# Reshaping a minibinder against a bacterial acetyltransferase

The surface covered by this binder, on an acetyltransferase from Pseudomonadota, combined hydrophobic strands with loops rich in polar and aromatic side chains.

Target sequence: MPYPGSSFTRDLIDMVKSPIVSVLFALHQLVPGNSSNHIRNRIKRWLLARLSIEIGAGSQISPGFFVFRRGNFRCGTDCRLGYGFSVWNHAPFTCGENLLASHGIRVICGTHKTDLDRTDVSGPVNLGDNVWIGANVLIVGPCTIGDNVIVGANSYVTGVIASGTIIGGSPARELHRKPSAKVESQA

Starting minibinder: MTEEELERELAKQGMTLEEFREELKMNYRDARKRGYSDDEVVFAYSSDSPEMEEAIRKIIREIKEEEER

This is the structural model for those sequences.
């Protein structure tokens, strides 16, 4: 596993110093992403790709989107990233296809320990396909959410969430209901 | 929950009520195309909060009425 010496240093430099990175990030905020207009979302994704923030084709990005580190974020095709979607990606964030993310979602993928050595705590977050994250959900890594999961509003989510479940609460717990949605290629 | 209470909660997040209605409208349409039920839409926006559930169901009814005109 590559270790964090140069990666940590690069992340610090990227956070504080690059006027080009800051300009590109500001520019993507000016392109509206809450419309089904194909071209506007393509431009926004192209700008974010310059920052190594990989968002698949057909995905829509609402205002307020924030990612702490470039290169540690990937989501698949046809995702909807709601207003104020924010990711603190000290560790990687990944998701599959067809994410439906409501507003106000916060994802915390690792952090610095508050102990004497202040080392990073690894906490990746991985979402599968066809996940719906409800409004104002907090996800704290390490967390793996499988396919076909609905997370209710205002939930706190961590750990391993099985495919085909509906969860809610703080902390989130499985409800004994199954999601109704099916994956389709829509023509 | 009243519209004023909802508006105050949304303002803490930097959203107007109108922005929220637009988001919910778009997500409801997408959810319907994917086969989600109205109850699942309500759950994604209110979880098990009865006050919020009432507000969300009211907005969904309004969206449906707009589409029927």
């Amino acid at each position: 596993m590559p270790y964090p010496g140069s990666s940590f240093t690069r992340d610090l430099i990227d956070m504080v110093k690059s006027p080009i990175v800051s300009v590109l990030f500001a520019l993507h905020q000016l392109v509206p992403g809450n419309s089904s207009n194909h071209i506007r979302n393509r431009i926004k994704r192209w700008l974010l790709a310059r920052l190594s923030i990989e968002i698949g084709a057909g995905s829509q990005i609402s205002p307020g989107f924030f990612v702490f580190r470039r290169g540690n974020f990937r989501c698949g095709t046809d995702c909807r990233l709601g207003y104020g979607f924010s990711v603190w990606n000290h560790a990687p964030f990944t998701c599959g296809e067809n994410l439906l993310a409501s507003h106000g979602i916060r994802v915390i993928c690792g952090t610095h320990k508050t102990d004497l050595d202040r080392t990073d705590v690894s906490g990746p977050v991985n979402l599968g396909d066809n996940v719906w994250i409800g409004a104002n959900v907090l996800i704290v890594g390490p967390c793996t959410i499988g396919d076909n999961v609905i997370v209710g509003a205002n939930s706190y989510v961590t750990g391993v969430i099985a495919s085909g479940t509906i969860i809610g609460g703080s902390p989130a717990r499985e409800l004994h209901r199954k999601p109704s949605a099916k994956v389709e290629s829509q023509a | 929950m009243t519209e004023e209470e909802l508006e105050r909660e949304l303002a803490k997040q930097g959203m107007t009520l109108e922005e929220f209605r637009e988001e919910l409208k778009m997500n409801y349409r997408d959810a319907r195309k994917r086969g989600y039920s109205d109850d699942e839409v309500v759950f994604a926006y209110s979880s098990d909060s009865p006050e919020m559930e009432e507000a969300i169901r009211k907005i969904i009814r309004e969206i449906k009425e707009e589409e029927e005109r």

The binder's second helix lay against target Arg80, Ser102 and His103. Its third helix covered target Trp132 and Ile150 and made backbone hydrogen bonds to target Ala135 and Ala153.

All structures and outcomes here were computed, and none was confirmed by experiment. Each mutant was built on the incumbent, the best design so far, and compared with it.

## 1. Binder positions 3 and 44

With lysine in place of Glu3 and leucine in place of Ala44, the mutant was a weaker predicted binder. Position 3, in the first helix, made no lasting target contact either way. Leu44, in the third helix, kept alanine's contact with target Trp132 and backbone bond to Ala135, and also reached Gly134. Crowding there was plausible, but the two mutations could not be separated.

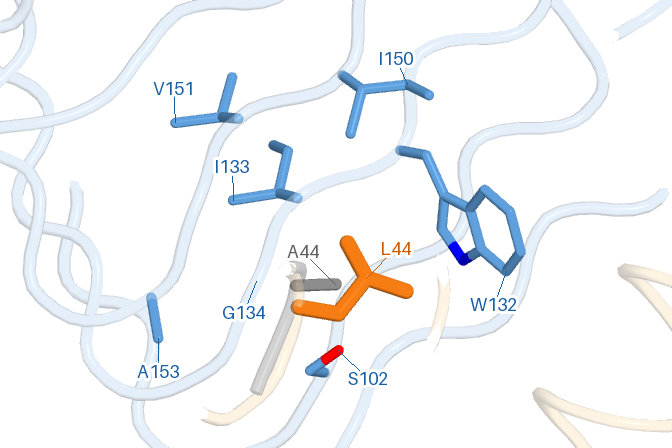
Leucine in place of Ala44 near target Trp132 and Gly134, with the old side chain gray, the new one orange and target residues blue. Each close-up shows one of several predicted models, with close polar atoms joined by dashes; a bond that most other predictions lack is treated as absent in the text.

## 2. Binder positions 26 and 44

Phenylalanine in place of Met26, with leucine in place of Ala44, sharply reduced predicted affinity. Met26, in the second helix, had rested against target Ser35 and Arg80, whereas the rigid ring only grazed target Ser36. Leu44 again reached target Gly134, and binder Ser47 left target Gly152. Either larger side chain might have disturbed the fit.

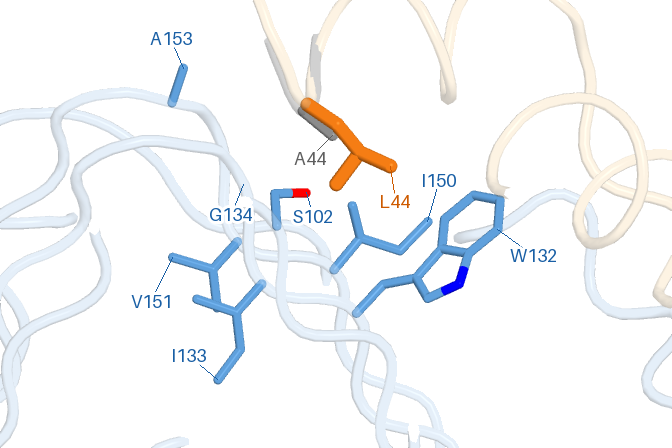
Leucine in place of Ala44 beside target Trp132, Gly134 and Ile150.

## 3. Binder position 63

With valine in place of Ile63, the modelled interaction was strongly disfavoured. Neither residue, in the fourth helix, held a target contact, yet the binder shifted. Its Leu10 and Gln13 met target Tyr83, while its Glu23 lost the hydrogen bonds to target His103. The smaller side chain may have altered the binder's internal packing.

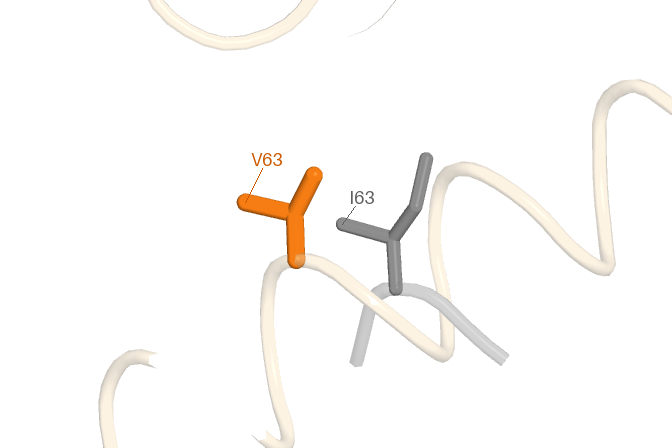
Valine in place of Ile63, with no target residue near enough to draw.

## 4. Binder position 36

When glutamine was introduced in place of Tyr36, the predicted complex was about as tight as before. This loop residue kept target Trp132 but gave up Ile150 and Ala181, and binder Glu40 let go of target Ser180. Those contacts appeared dispensable, and the incumbent stayed.

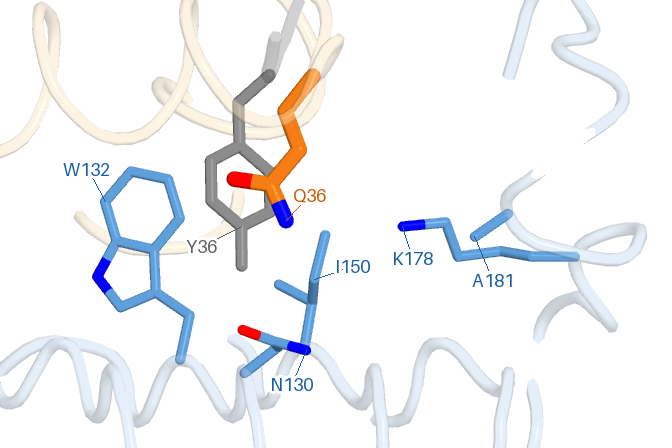
Glutamine in place of Tyr36 near target Trp132, Ile150 and Ala181.

## 5. Binder positions 20 and 23

Tyrosine in place of Phe20 and methionine in place of Glu23 gave a much looser binder in the prediction. Both second-helix residues still touched target His103, and Met23 also met Tyr83. Methionine's side chain, however, could not reproduce glutamate's hydrogen bonds to the histidine's ring and backbone. That loss was a likely cause, although the tyrosine might have contributed.

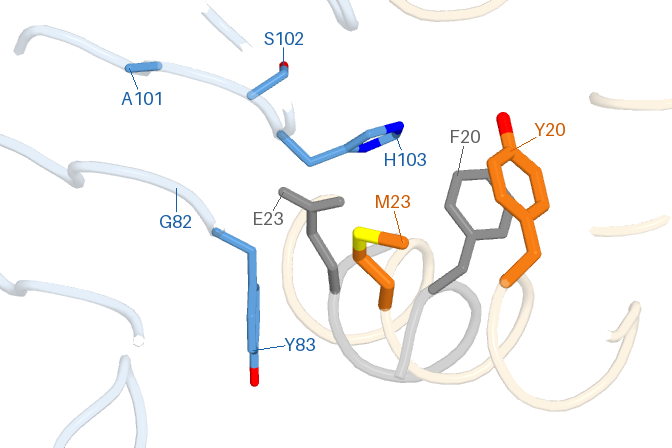
Tyrosine in place of Phe20 and methionine in place of Glu23, near target Tyr83, Ser102 and His103.

## 6. Binder position 31

For isoleucine in place of Ala31, computed binding fell steeply. Both residues lay against target Trp132 from the second helix, but the surrounding contacts rearranged: binder Met15 left target Tyr83, and binder Gln13 reached target His103 and Asn136. The branched side chain was probably too bulky for a space that alanine already filled.

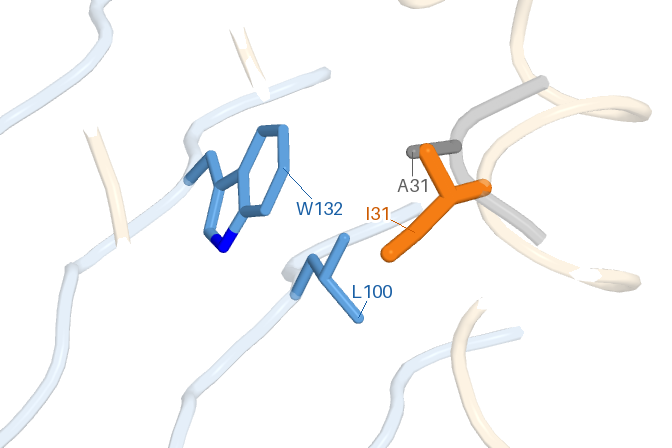
Isoleucine in place of Ala31 beside target Leu100 and Trp132.

## 7. Binder position 40

With histidine in place of Glu40, the mutant was predicted to bind about equally well. This third-helix position kept target Ile150 but lost Pro179 and its hydrogen bonds to Ser180. As in mutant 4, the link to that serine seemed to matter little. The incumbent was retained.

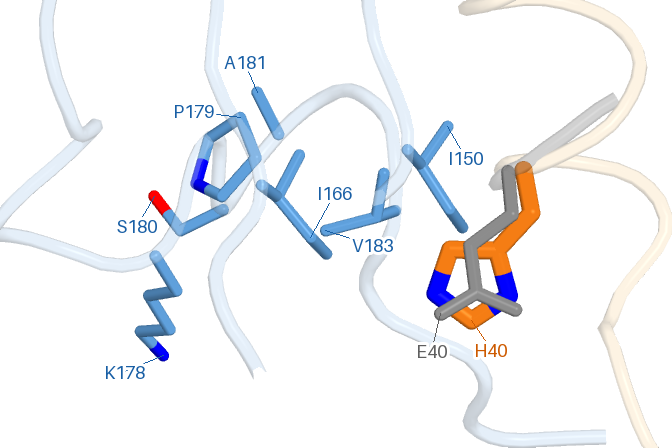
Histidine in place of Glu40 near target Ile150, Pro179 and Ser180.

## 8. Binder positions 36 and 45

Phenylalanine in place of both Tyr36 and Tyr45 greatly reduced predicted affinity and left no reliable binding pose. Tyr36 had covered target Trp132, Ile150 and Ala181, while Tyr45, in the third helix, had lain against target Ser102 and His103. Each mutation removed only a hydroxyl. Because position 36 had tolerated glutamine, suspicion fell on position 45, without proof.

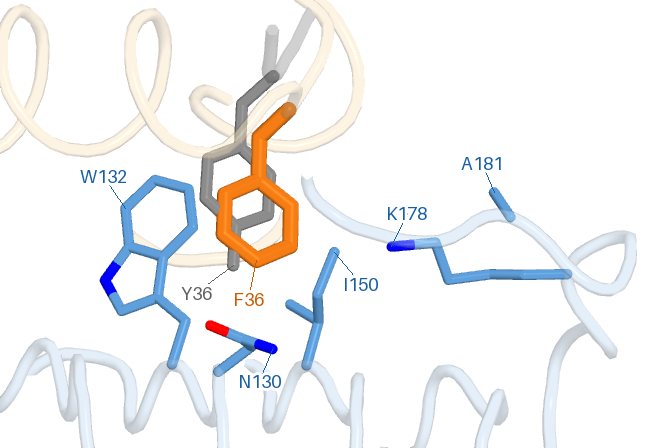
Phenylalanine in place of Tyr36 near target Asn130, Trp132 and Ile150.

## 9. Binder position 27

With glutamine in place of Asn27, the computed interaction was disfavoured. Asparagine, in the second helix, had only brushed target Arg80, Leu100, Ala101 and Ser102. The longer amide leaned on Arg80 and hydrogen-bonded to the Ala101 backbone, but binder Glu23 lost its hold on target His103. The new bond apparently came at the expense of more useful ones.

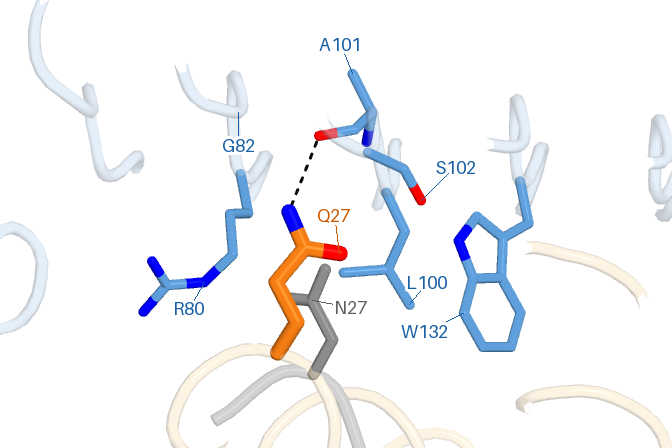
Glutamine in place of Asn27 among target Arg80, Ala101 and Ser102.

## 10. Binder positions 27 and 44

When aspartate was introduced in place of Asn27 and tyrosine in place of Ala44, the predicted complex was far weaker. The binder's placement was too uncertain to read contacts from. Aspartate could have put a charge beside hydrophobic target Leu100, and tyrosine could have overfilled alanine's space against target Trp132, but neither effect was isolated.

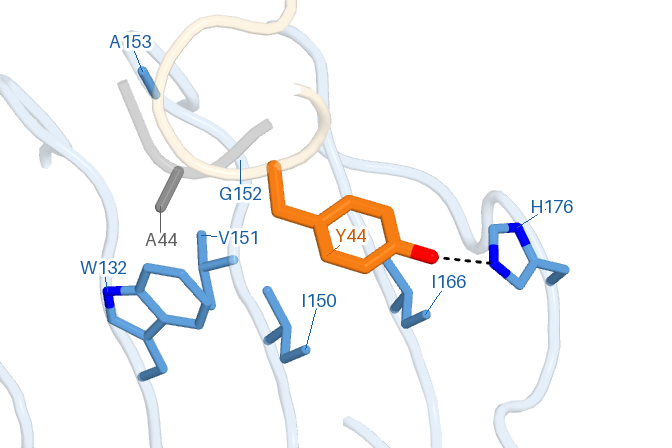
Tyrosine in place of Ala44 near target Trp132, Ile150 and Ala153.

## 11. Binder positions 9 and 30

Methionine in place of Glu9 and glutamine in place of Asp30 gave a tighter predicted binder. Position 9, in the first helix, had no persistent target contact before or after. Position 30, in the second helix, traded a salt bridge with target Arg80 for contact with Leu100. A neutral side chain may have suited that hydrophobic neighbour, though either mutation could have supplied the gain. Both were carried into the new incumbent.

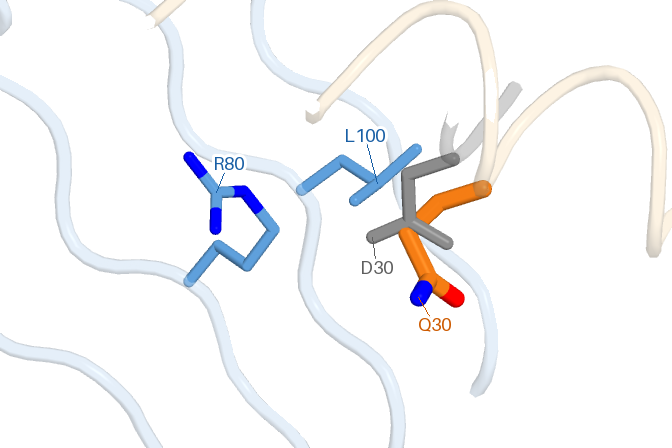
Glutamine in place of Asp30 beside target Arg80 and Leu100.

## 12. Binder positions 20 and 45

For leucine in place of Phe20 and tryptophan in place of Tyr45, computed binding dropped sharply, and no dependable pose emerged. In the incumbent, Phe20 touched target His103, while Tyr45 hydrogen-bonded to target Ser102 and lay against His103 and Trp132. Losing the first ring or enlarging the second could each have disrupted this aromatic cluster.

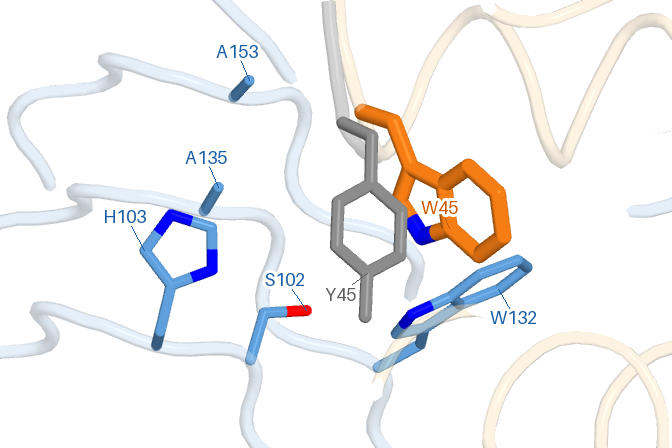
Tryptophan in place of Tyr45 among target Ser102, His103 and Trp132.

## 13. Binder position 27

With phenylalanine in place of Asn27, the mutant was a stronger predicted binder. Asparagine's hydrogen bond to target Arg80 gave way to a ring nestled among Arg80, Gly82, Leu100, Ala101, Ser102 and Trp132. Binder Glu23 also gained contact with target Tyr83.

The ring seemed to fill a hollow that neither amide had exploited. This apparently outweighed binder Gln30 leaving target Leu100 and binder Arg34 approaching the like-charged target Arg80. The mutant became the incumbent, with Phe27 joining Met9 and Gln30.

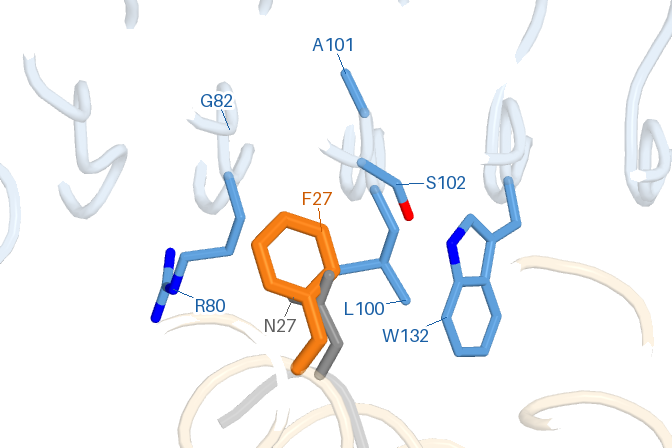
Phenylalanine in place of Asn27 among target Arg80, Leu100, Ser102 and Trp132.

## 14. Binder position 44

Leucine in place of Ala44, on its own, greatly lowered predicted affinity. It kept target Trp132 and the backbone bond to Ala135, and added Ile133, Gly134 and Ile150. Meanwhile, binder Phe27 lost target Arg80 and binder Glu23 lost target Tyr83. Extra bulk where the two backbones met probably unseated the second helix, consistent with the earlier losses involving position 44.

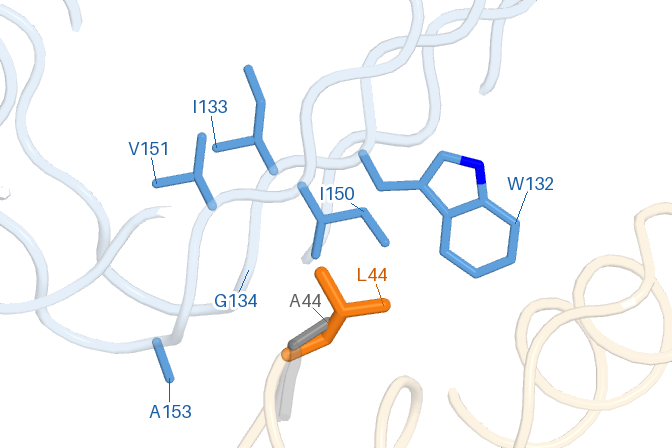
Leucine in place of Ala44 against target Trp132, Ile133, Gly134 and Ile150.

## 15. Binder positions 26 and 44

With phenylalanine in place of Met26 and leucine in place of Ala44, now on the newer incumbent, the modelled interaction was strongly disfavoured. Met26 had only skimmed target Asn34, Gln60, Ser62 and Arg80, whereas Phe26 settled against target Arg80 and Leu100. Leu44 again pressed on target Gly134 and Ile150, and binder Glu23 lost packing with target Tyr83 and His103. Leucine alone had already produced a large loss, and the ring did not rescue it.

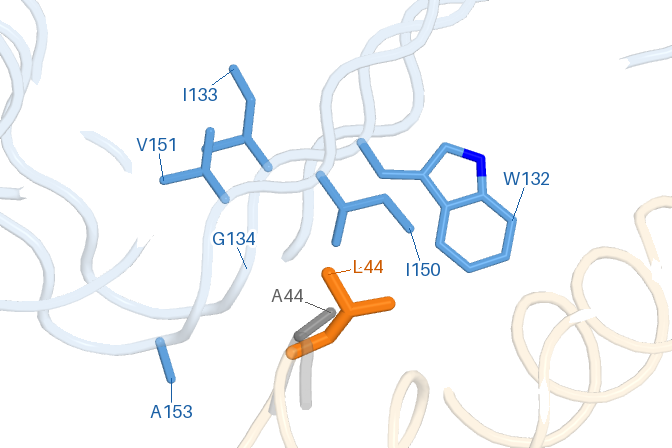
Leucine in place of Ala44 near target Trp132, Gly134 and Ile150.

## 16. Binder positions 13 and 45

When glutamate was introduced in place of Gln13 and histidine in place of Tyr45, the predicted complex was much weaker. Position 13, in the first helix, kept its hydrogen bond to target Asn136. His45 still bonded to target Ser102 and touched Trp132, but no longer reached His103 or Ala135. The smaller ring may have covered too little, although the added charge at position 13 could also have hurt.

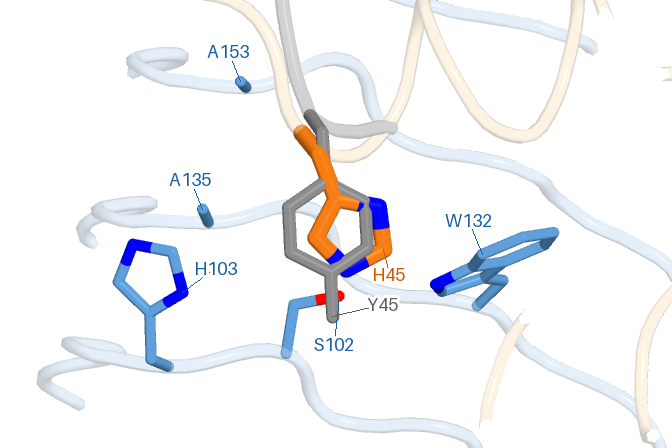
Histidine in place of Tyr45 near target Ser102, His103, Trp132 and Ala135.

## 17. Binder position 26

Phenylalanine in place of Met26, by itself, gave a looser predicted binder. The ring turned methionine's glancing contacts with target Gln60 and Arg80 into firmer ones, and binder Gln30 gained a hydrogen bond to that arginine. However, binder Phe27 lost target Trp132, and binder Glu23 lost its bond to the target Tyr83 backbone. The added ring may have pulled its neighbours out of position.

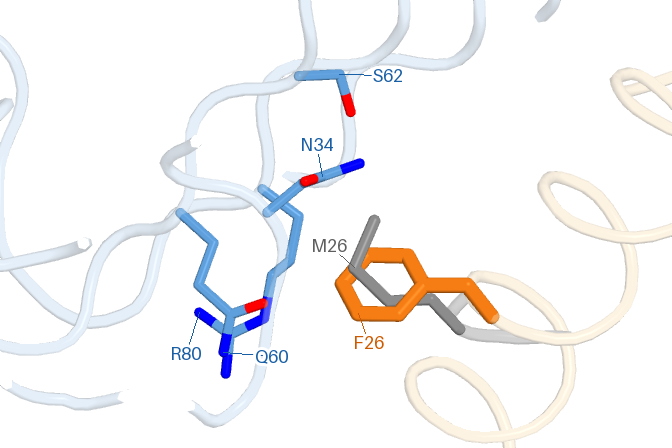
Phenylalanine in place of Met26 near target Asn34, Gln60, Ser62 and Arg80.

## What the target wanted from a binder

The best design was mutant 13, with methionine in place of Glu9, phenylalanine in place of Asn27 and glutamine in place of Asp30. Its interface was modelled with confidence, and it was predicted to bind better than the starting design.

Final sequence: MTEEELERMLAKQGMTLEEFREELKMFYRQARKRGYSDDEVVFAYSSDSPEMEEAIRKIIREIKEEEER

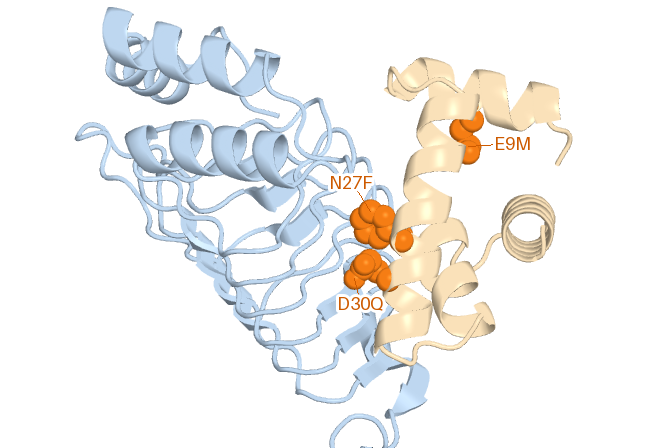
The whole final complex, with the target pale blue, the binder pale orange and the side chains changed from the start as orange spheres.

The predictions favoured an aromatic ring at binder position 27, in the hollow by target Leu100 and Trp132, and small alanines at binder positions 31 and 44 against that same tryptophan. Binder Phe43, never mutated, covered target Ile150, Ile166, Ile167 and Leu175, and together with Ala44 supplied backbone hydrogen bonds.

Around target Ser102 and His103, the predictions favoured keeping binder Glu23 for hydrogen bonding, Phe20 for packing and Tyr45 for both, although these were only mutated in pairs. Neutral glutamine at binder position 30, alongside Met9, did well without the salt bridge to target Arg80. Binder positions 36 and 40 each tolerated a polar replacement.

The changes the predictions argued against were bulk at binder positions 31 and 44, phenylalanine at 26, glutamine at 27 and trimming Ile63 to valine. Added contacts were not enough when they came with a loosened hold on target Tyr83, His103 or Trp132.